The target was the NR LBD domain-containing protein of Meloidogyne enterolobii.

Target sequence: MHAFNDLDDIFLKGPILFEEIISSNFNIFRLLDNFSPNPIPITFDKLKSRETSTENEGKFNNRYHKYLLVDRLLCVGIAKSMPVFEKLTLSDQIAHLRQICRLFTSFTNTYLAWELGSETWTRKDFVMPALGFKNNSEYAHDEELLNWADYSFTKSVVHFKRVALTSVEFALLIAIIFTKSDAEGMSPEGKELLYNESVKYTNILLRYNQRRLGLIEGAQRLDECFRLINRSIENEYTFRSIVSHQLKYYSLGVLYYFKCPDFFNKILEKTD

Starting nanobody (VHH), numbered sequentially along the chain: EVQLVESGGGLVQAGGSLRLSCVASGITNISGFMAWYRQPPGNERDWVATILITDTVYADSVKGRFTVSRDNAKNTLYLQMNSLEPEDTATYYCWDILRDIWGQGTLVTVSS

All structures and all effects on binding described here were predicted by computation, and none was measured.

The first design combined S31Y in CDR1 with I97F in CDR3 and was predicted to be strongly deleterious. In the starting nanobody, S31 had no consistent contact with the target, while I97 rested against target F226. With an aromatic ring at both positions, the nanobody could no longer be placed reliably on the target, so there were no new contacts to interpret. Either ring may have been too bulky for its surroundings, but the two mutations were not separated. The starting sequence remained the parent, the best design so far and the base for the next mutations.

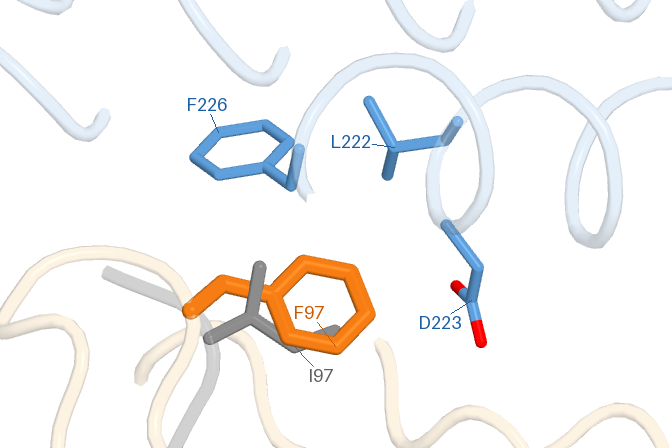
Binder mutation I97F near target L222, D223 and F226, with the old side chain in gray, the new one in orange and target residues in blue. These views use one predicted model apiece and draw its polar contacts as dashes; the text follows the consensus of the predictions, so the two can differ.

Pairing F33W in CDR1 with V57A in CDR2 was predicted to be very harmful. The parent's F33 lay against target T202 and L222, and its V57 covered target I216 and A219. Tryptophan demands more room than phenylalanine, whereas alanine gives up most of valine's nonpolar surface, so crowding at one site and loosening at the other were both plausible. The design yielded no dependable binding geometry that could distinguish the two, and it was dropped.

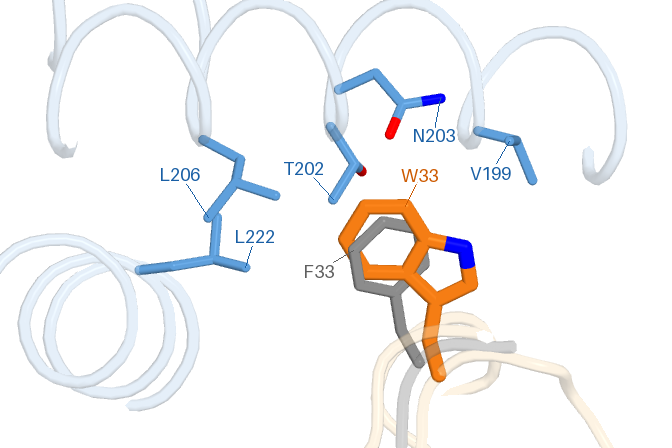
Binder mutation F33W, overlaid on the parent's pose, with target V199, T202, N203, L206 and L222.

On its own, V57Y was predicted to be strongly deleterious. It replaced the compact valine over target I216 and A219 with a long aromatic side chain ending in a hydroxyl, and the modelled complex became uncertain. The loss could be assigned to this one mutation, although its structural cause could not be seen. In this background, at least, tyrosine was a poor substitute, and V57 stayed.

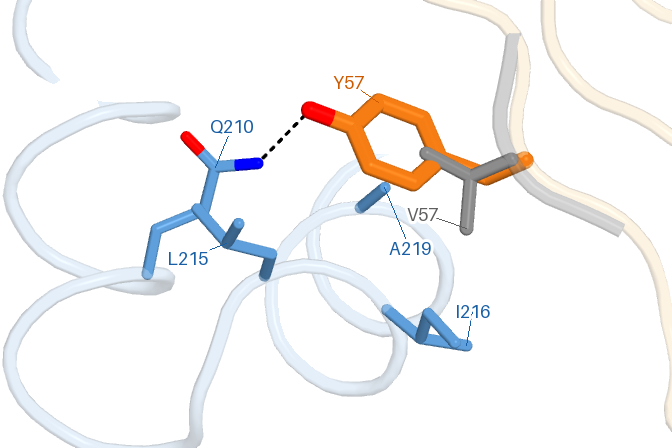
Binder mutation V57Y beside target Q210, L215, I216 and A219.

Two CDR2 mutations, T50R and L52W, were together predicted to be highly harmful. In the parent, T50 sat against target D223 and hydrogen-bonded to it, as did the binder's framework residues Y37 and W47, while L52 touched target L206. An arginine can in principle form a salt bridge with an aspartate, but threonine was already within reach of D223, and a much longer side chain may have had nowhere to go. Tryptophan added further bulk close by. With no trustworthy model of the complex, these remained conjectures, and neither mutation was kept.

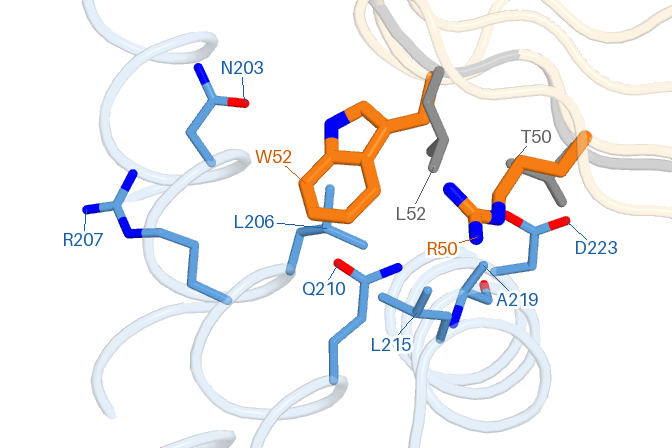
Binder mutations L52W and T50R, superimposed on the parent's pose, with target N203, L206, R207, Q210, L215, A219 and D223.

The CDR1 pair S31L and A35I was predicted to be deleterious. Neither original residue contributed much direct contact, since S31 had no stable partner and A35 only grazed target D223. Larger hydrophobic side chains gave no evidence of filling useful space, as the design failed to settle into a reliable pose. Isoleucine at 35 might have intruded on the polar contacts around D223, but S31L could equally have been responsible. The parent was unchanged.

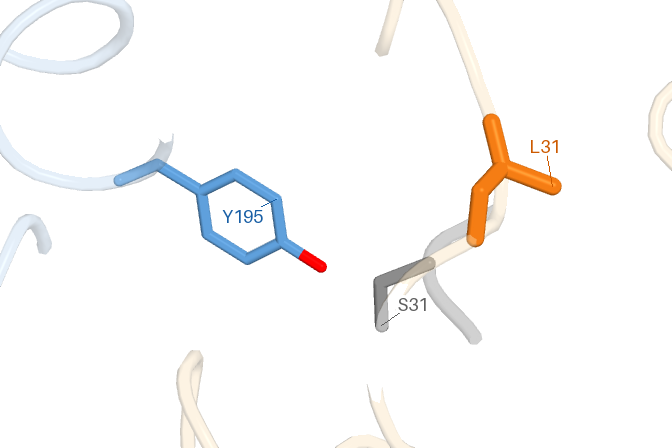
Binder mutation S31L near target Y195.

A design carrying Y58I in CDR2 and L98I in CDR3 was predicted to be beneficial. Position 58 stayed peripheral, with tyrosine and isoleucine alike only brushing target I216. Position 98 was far more engaged. Leucine had nestled among target Y195, V199, T202 and F226, and isoleucine kept those partners while also reaching S198. The two side chains are the same size, but isoleucine branches closer to the backbone, which may have suited this largely nonpolar helical surface better. The contacts pointed toward position 98, though this design alone could not divide the credit. Both mutations were carried into the new parent.

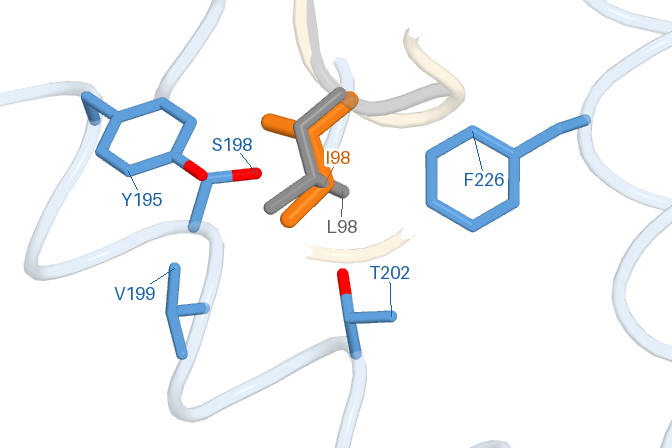
Binder mutation L98I among target Y195, S198, V199, T202 and F226.

The reversion I98L, with I58 left in place, was predicted to be strongly harmful. Leucine again contacted target Y195, V199, T202 and F226, and the contact with S198 disappeared. This isolated position 98 and showed that the modelled advantage depended on isoleucine, since Y58I could not sustain it alone. The penalty was large for so modest a change in contacts, suggesting that the shape of the fit mattered as well as which residues were touched. I98 was retained.

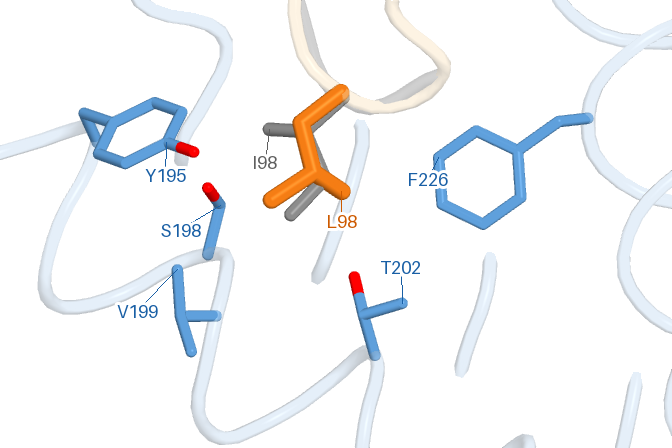
Binder mutation I98L among target Y195, S198, V199, T202 and F226.

At the neighboring CDR3 position, I97L was predicted to be helpful. Isoleucine had reached only target F226, whereas leucine also lay against L222 and D223. Moving the branch one carbon farther from the backbone apparently let the side chain spread along the target helix. Binder I98 lost its contact with target T202, but the design came out ahead regardless and became the parent. Adjacent positions thus favored opposite isomers, leucine at 97 and isoleucine at 98, a difference that hydrophobicity alone would not have anticipated.

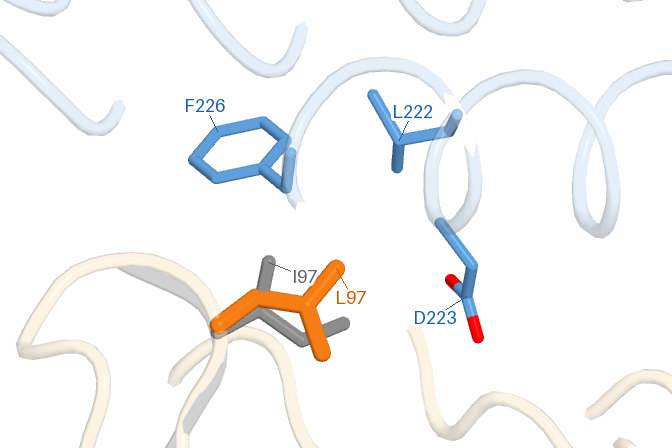
Binder mutation I97L against target L222, D223 and F226.

Introducing tyrosines through L52Y and L97Y was predicted to be severely deleterious. Locally, Y52 looked attractive, as it preserved the contact with target L206 and added hydrogen bonds to R207 and Q210. Y97 still touched target L222 and F226 but no longer D223. Elsewhere, binder W47, I53 and I98 picked up contacts with target A219, N203 and T202, respectively. However, binder T50 lost its hydrogen bond to D223, W95 lost R227, and I98 lost F226. The likely reading was that gains around the edge did not pay for disruption at the center, although neither tyrosine could be blamed individually. Both leucines stayed.

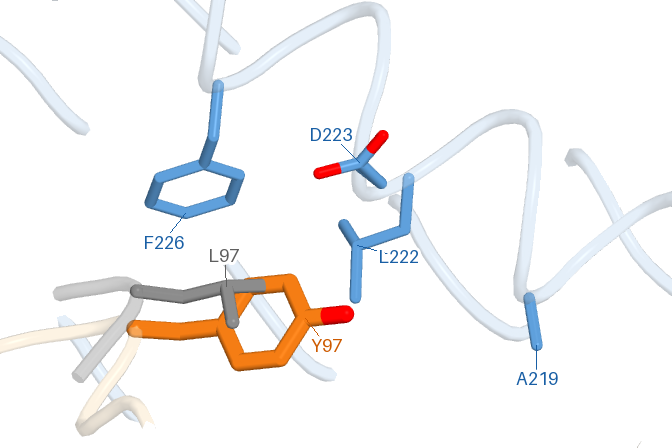
Binder mutation L97Y with target A219, L222, D223 and F226.

R99Y, in CDR3, was predicted to be very harmful. Arginine had lain against the ring of target Y195, and tyrosine did the same. The design even gained contacts, with binder S31 meeting Y195, I98 returning to target T202, and D100 forming a salt bridge with target K180. The contacts therefore did not explain the loss, and the parent kept R99.

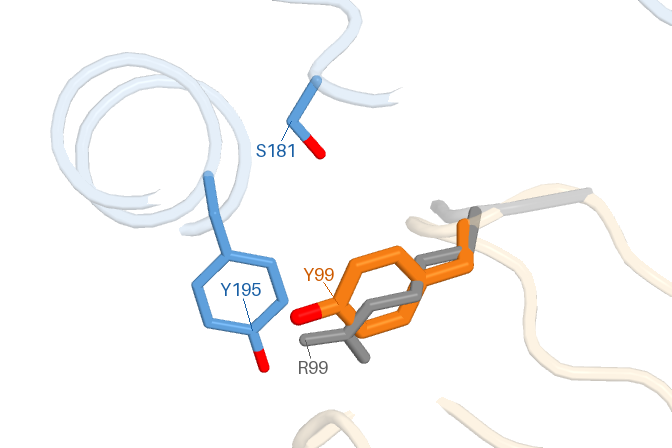
Binder mutation R99Y near target S181 and Y195.

A small polar residue at the same position, R99T, was predicted to be deleterious, though less so than tyrosine. Threonine also maintained contact with target Y195, while binder N29 joined it there and I98 regained target T202. Again, no lost partner accounted for the result. Arginine's long, positively charged side chain can interact favorably with an aromatic ring, and threonine may have been unable to reproduce that interaction. The mutation was not adopted.

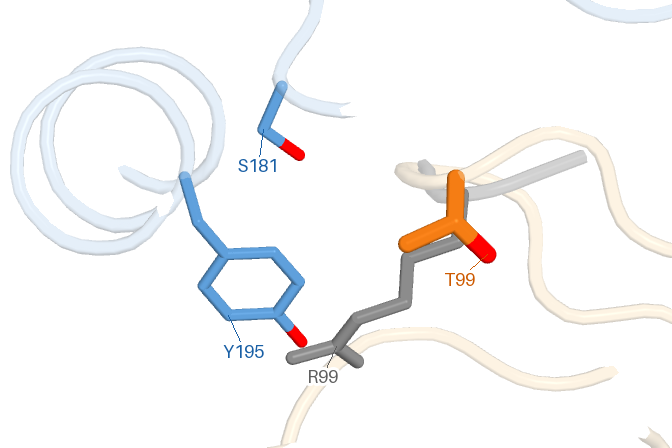
Binder mutation R99T near target S181 and Y195.

Combining V57A with the CDR3 mutation W95F was predicted to be strongly deleterious. Both shrank a side chain that had been in contact with the target. Alanine at 57 only skimmed target L215, I216 and A219, where valine had been seated against the latter two. Tryptophan at 95 had spanned target D223, F226 and R227, but phenylalanine held no consistent contact at all. Binder I98 also lost F226, and new contacts from binder F33 to target L206 and from I53 to target N203 did not compensate. Lost packing probably explained the outcome, with the share of each mutation unresolved, and the parent stood.

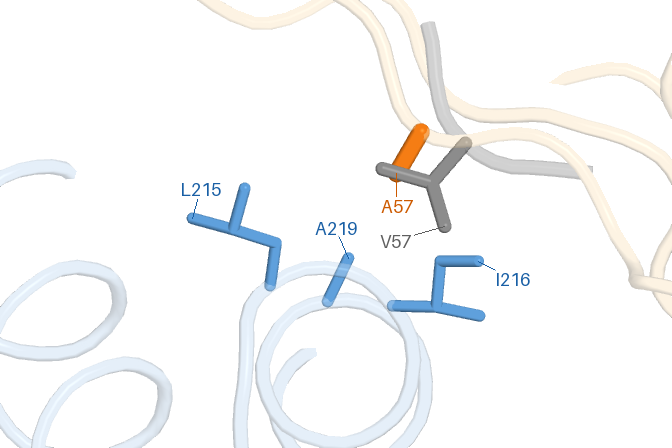
Binder mutation V57A beside target L215, I216 and A219.

With R99I, the predicted effect was harmful. Isoleucine touched target Y195 as arginine had, and binder I98 recovered its contact with target T202. Aromatic, small polar and aliphatic replacements had now all preserved the Y195 contact and all fared worse. What they shared was the loss of arginine's charge and flexible reach, which made those properties a reasonable, if unproven, explanation. R99 remained in place.

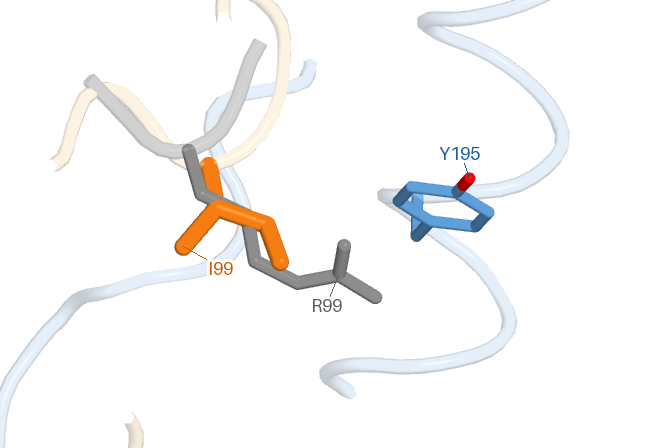
Binder mutation R99I next to target Y195.

The single mutation W95D was predicted to be highly deleterious. It removed the broad indole surface that had covered target D223, F226 and R227, and no credible bound arrangement emerged. Aspartate might have paired with R227, but it would also have put a negative charge near D223 and left F226 less covered. Together with the contacts lost by F95 earlier, this suggested that the site called for a large ring system. W95 was kept.

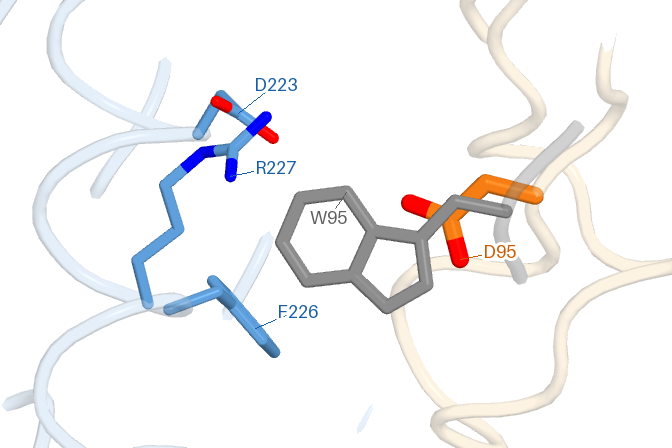
Binder mutation W95D with target D223, F226 and R227.

Near the end of CDR3, D100S was predicted to be beneficial. Aspartate had rested against target N230 and hydrogen-bonded to it. Serine gave up those contacts and instead formed a hydrogen bond with K180, in a target loop. A small, neutral hydroxyl may have offered a polar contact at a lower cost in desolvation than a carboxylate, although the exchange of partners did not by itself establish why the design improved. It became the new parent.

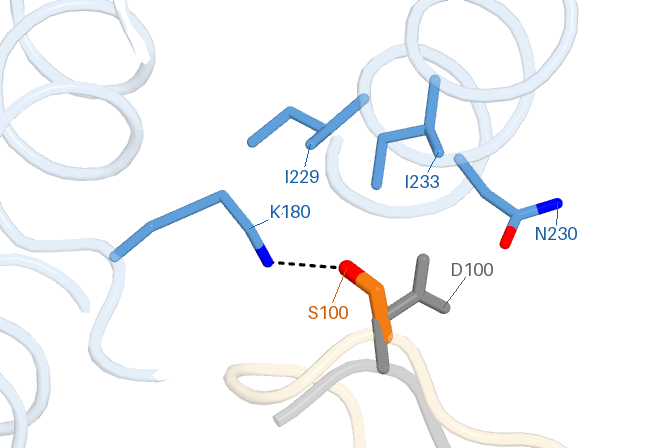
Binder mutation D100S with target K180, I229, N230 and I233.

Applied to this parent, V57Y was predicted to be neutral. Tyrosine kept valine's contacts with target I216 and A219, extended to L215, and hydrogen-bonded to Q210. In CDR1, binder S31 and the backbone of G32 formed hydrogen bonds with target Y195, and F33 reached target V199. Against these gains, binder T50 lost its packing against target D223 and L52 lost L206, so the changes may simply have cancelled. The same mutation had been strongly harmful in the starting nanobody, which showed how much its predicted effect depended on the rest of the sequence. With no clear advantage to tyrosine, V57 stayed.

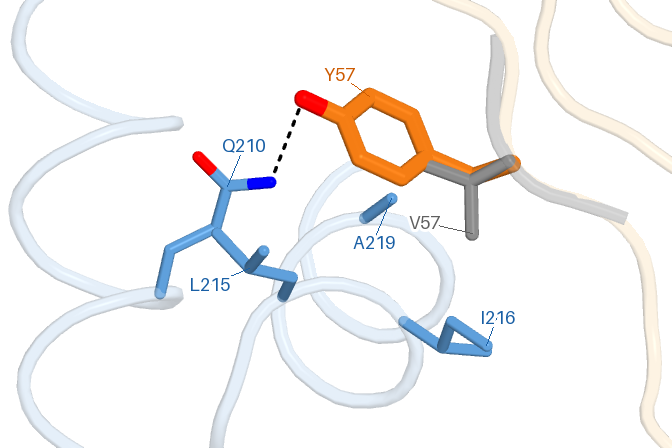
Binder mutation V57Y beside target Q210, L215, I216 and A219.

The best design overall carried Y58I, I97L, L98I and D100S. It was predicted to be a large improvement on the starting nanobody, and its interface was modelled with confidence.

Final sequence: EVQLVESGGGLVQAGGSLRLSCVASGITNISGFMAWYRQPPGNERDWVATILITDTVIADSVKGRFTVSRDNAKNTLYLQMNSLEPEDTATYYCWDLIRSIWGQGTLVTVSS

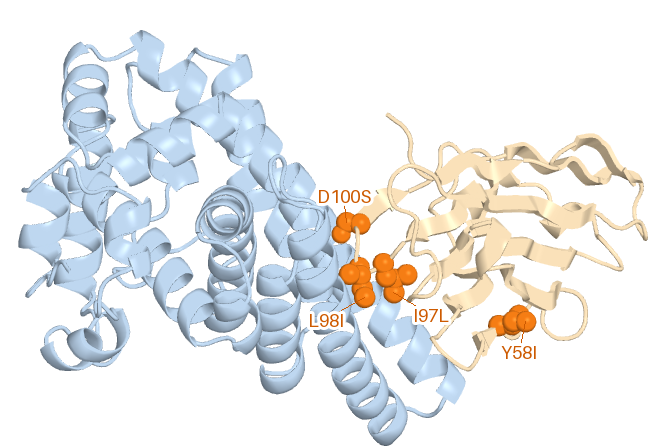
The whole final complex, with the target in pale blue, the binder in pale orange and the side chains that differ from the start as orange spheres.

Against this target, the predictions favored closely fitted nonpolar side chains in CDR3: tryptophan at 95 against target F226 and R227, leucine at 97 along L222, D223 and F226, and isoleucine at 98 among Y195, S198, V199 and F226. Beside these, they favored arginine at 99 against target Y195 and a small, neutral hydrogen-bonding residue, serine, at 100 near K180. The supporting contacts came from binder Y37 and T50, both hydrogen-bonded to target D223, and from N29 on Y195, F33 on T202, N203 and L222, W47 on Q220, L52 on L206, and V57 on I216 and A219. Most of those supporting positions were never varied alone, so their residues were workable choices rather than established optima, and I58 had no demonstrated benefit of its own.

The predictions argued against shrinking W95, replacing R99 or returning to leucine at 98. Designs that added bulk at 31, 33, 35, 50, 52 or 97, or trimmed 57 to alanine, also fared worse, though always as paired mutations. Extra contacts at the margins were a poor guide to predicted binding, particularly when contacts with target D223 or F226 were lost in exchange, and the clearest gains in the hydrophobic center came from changing a side chain's shape while keeping its size.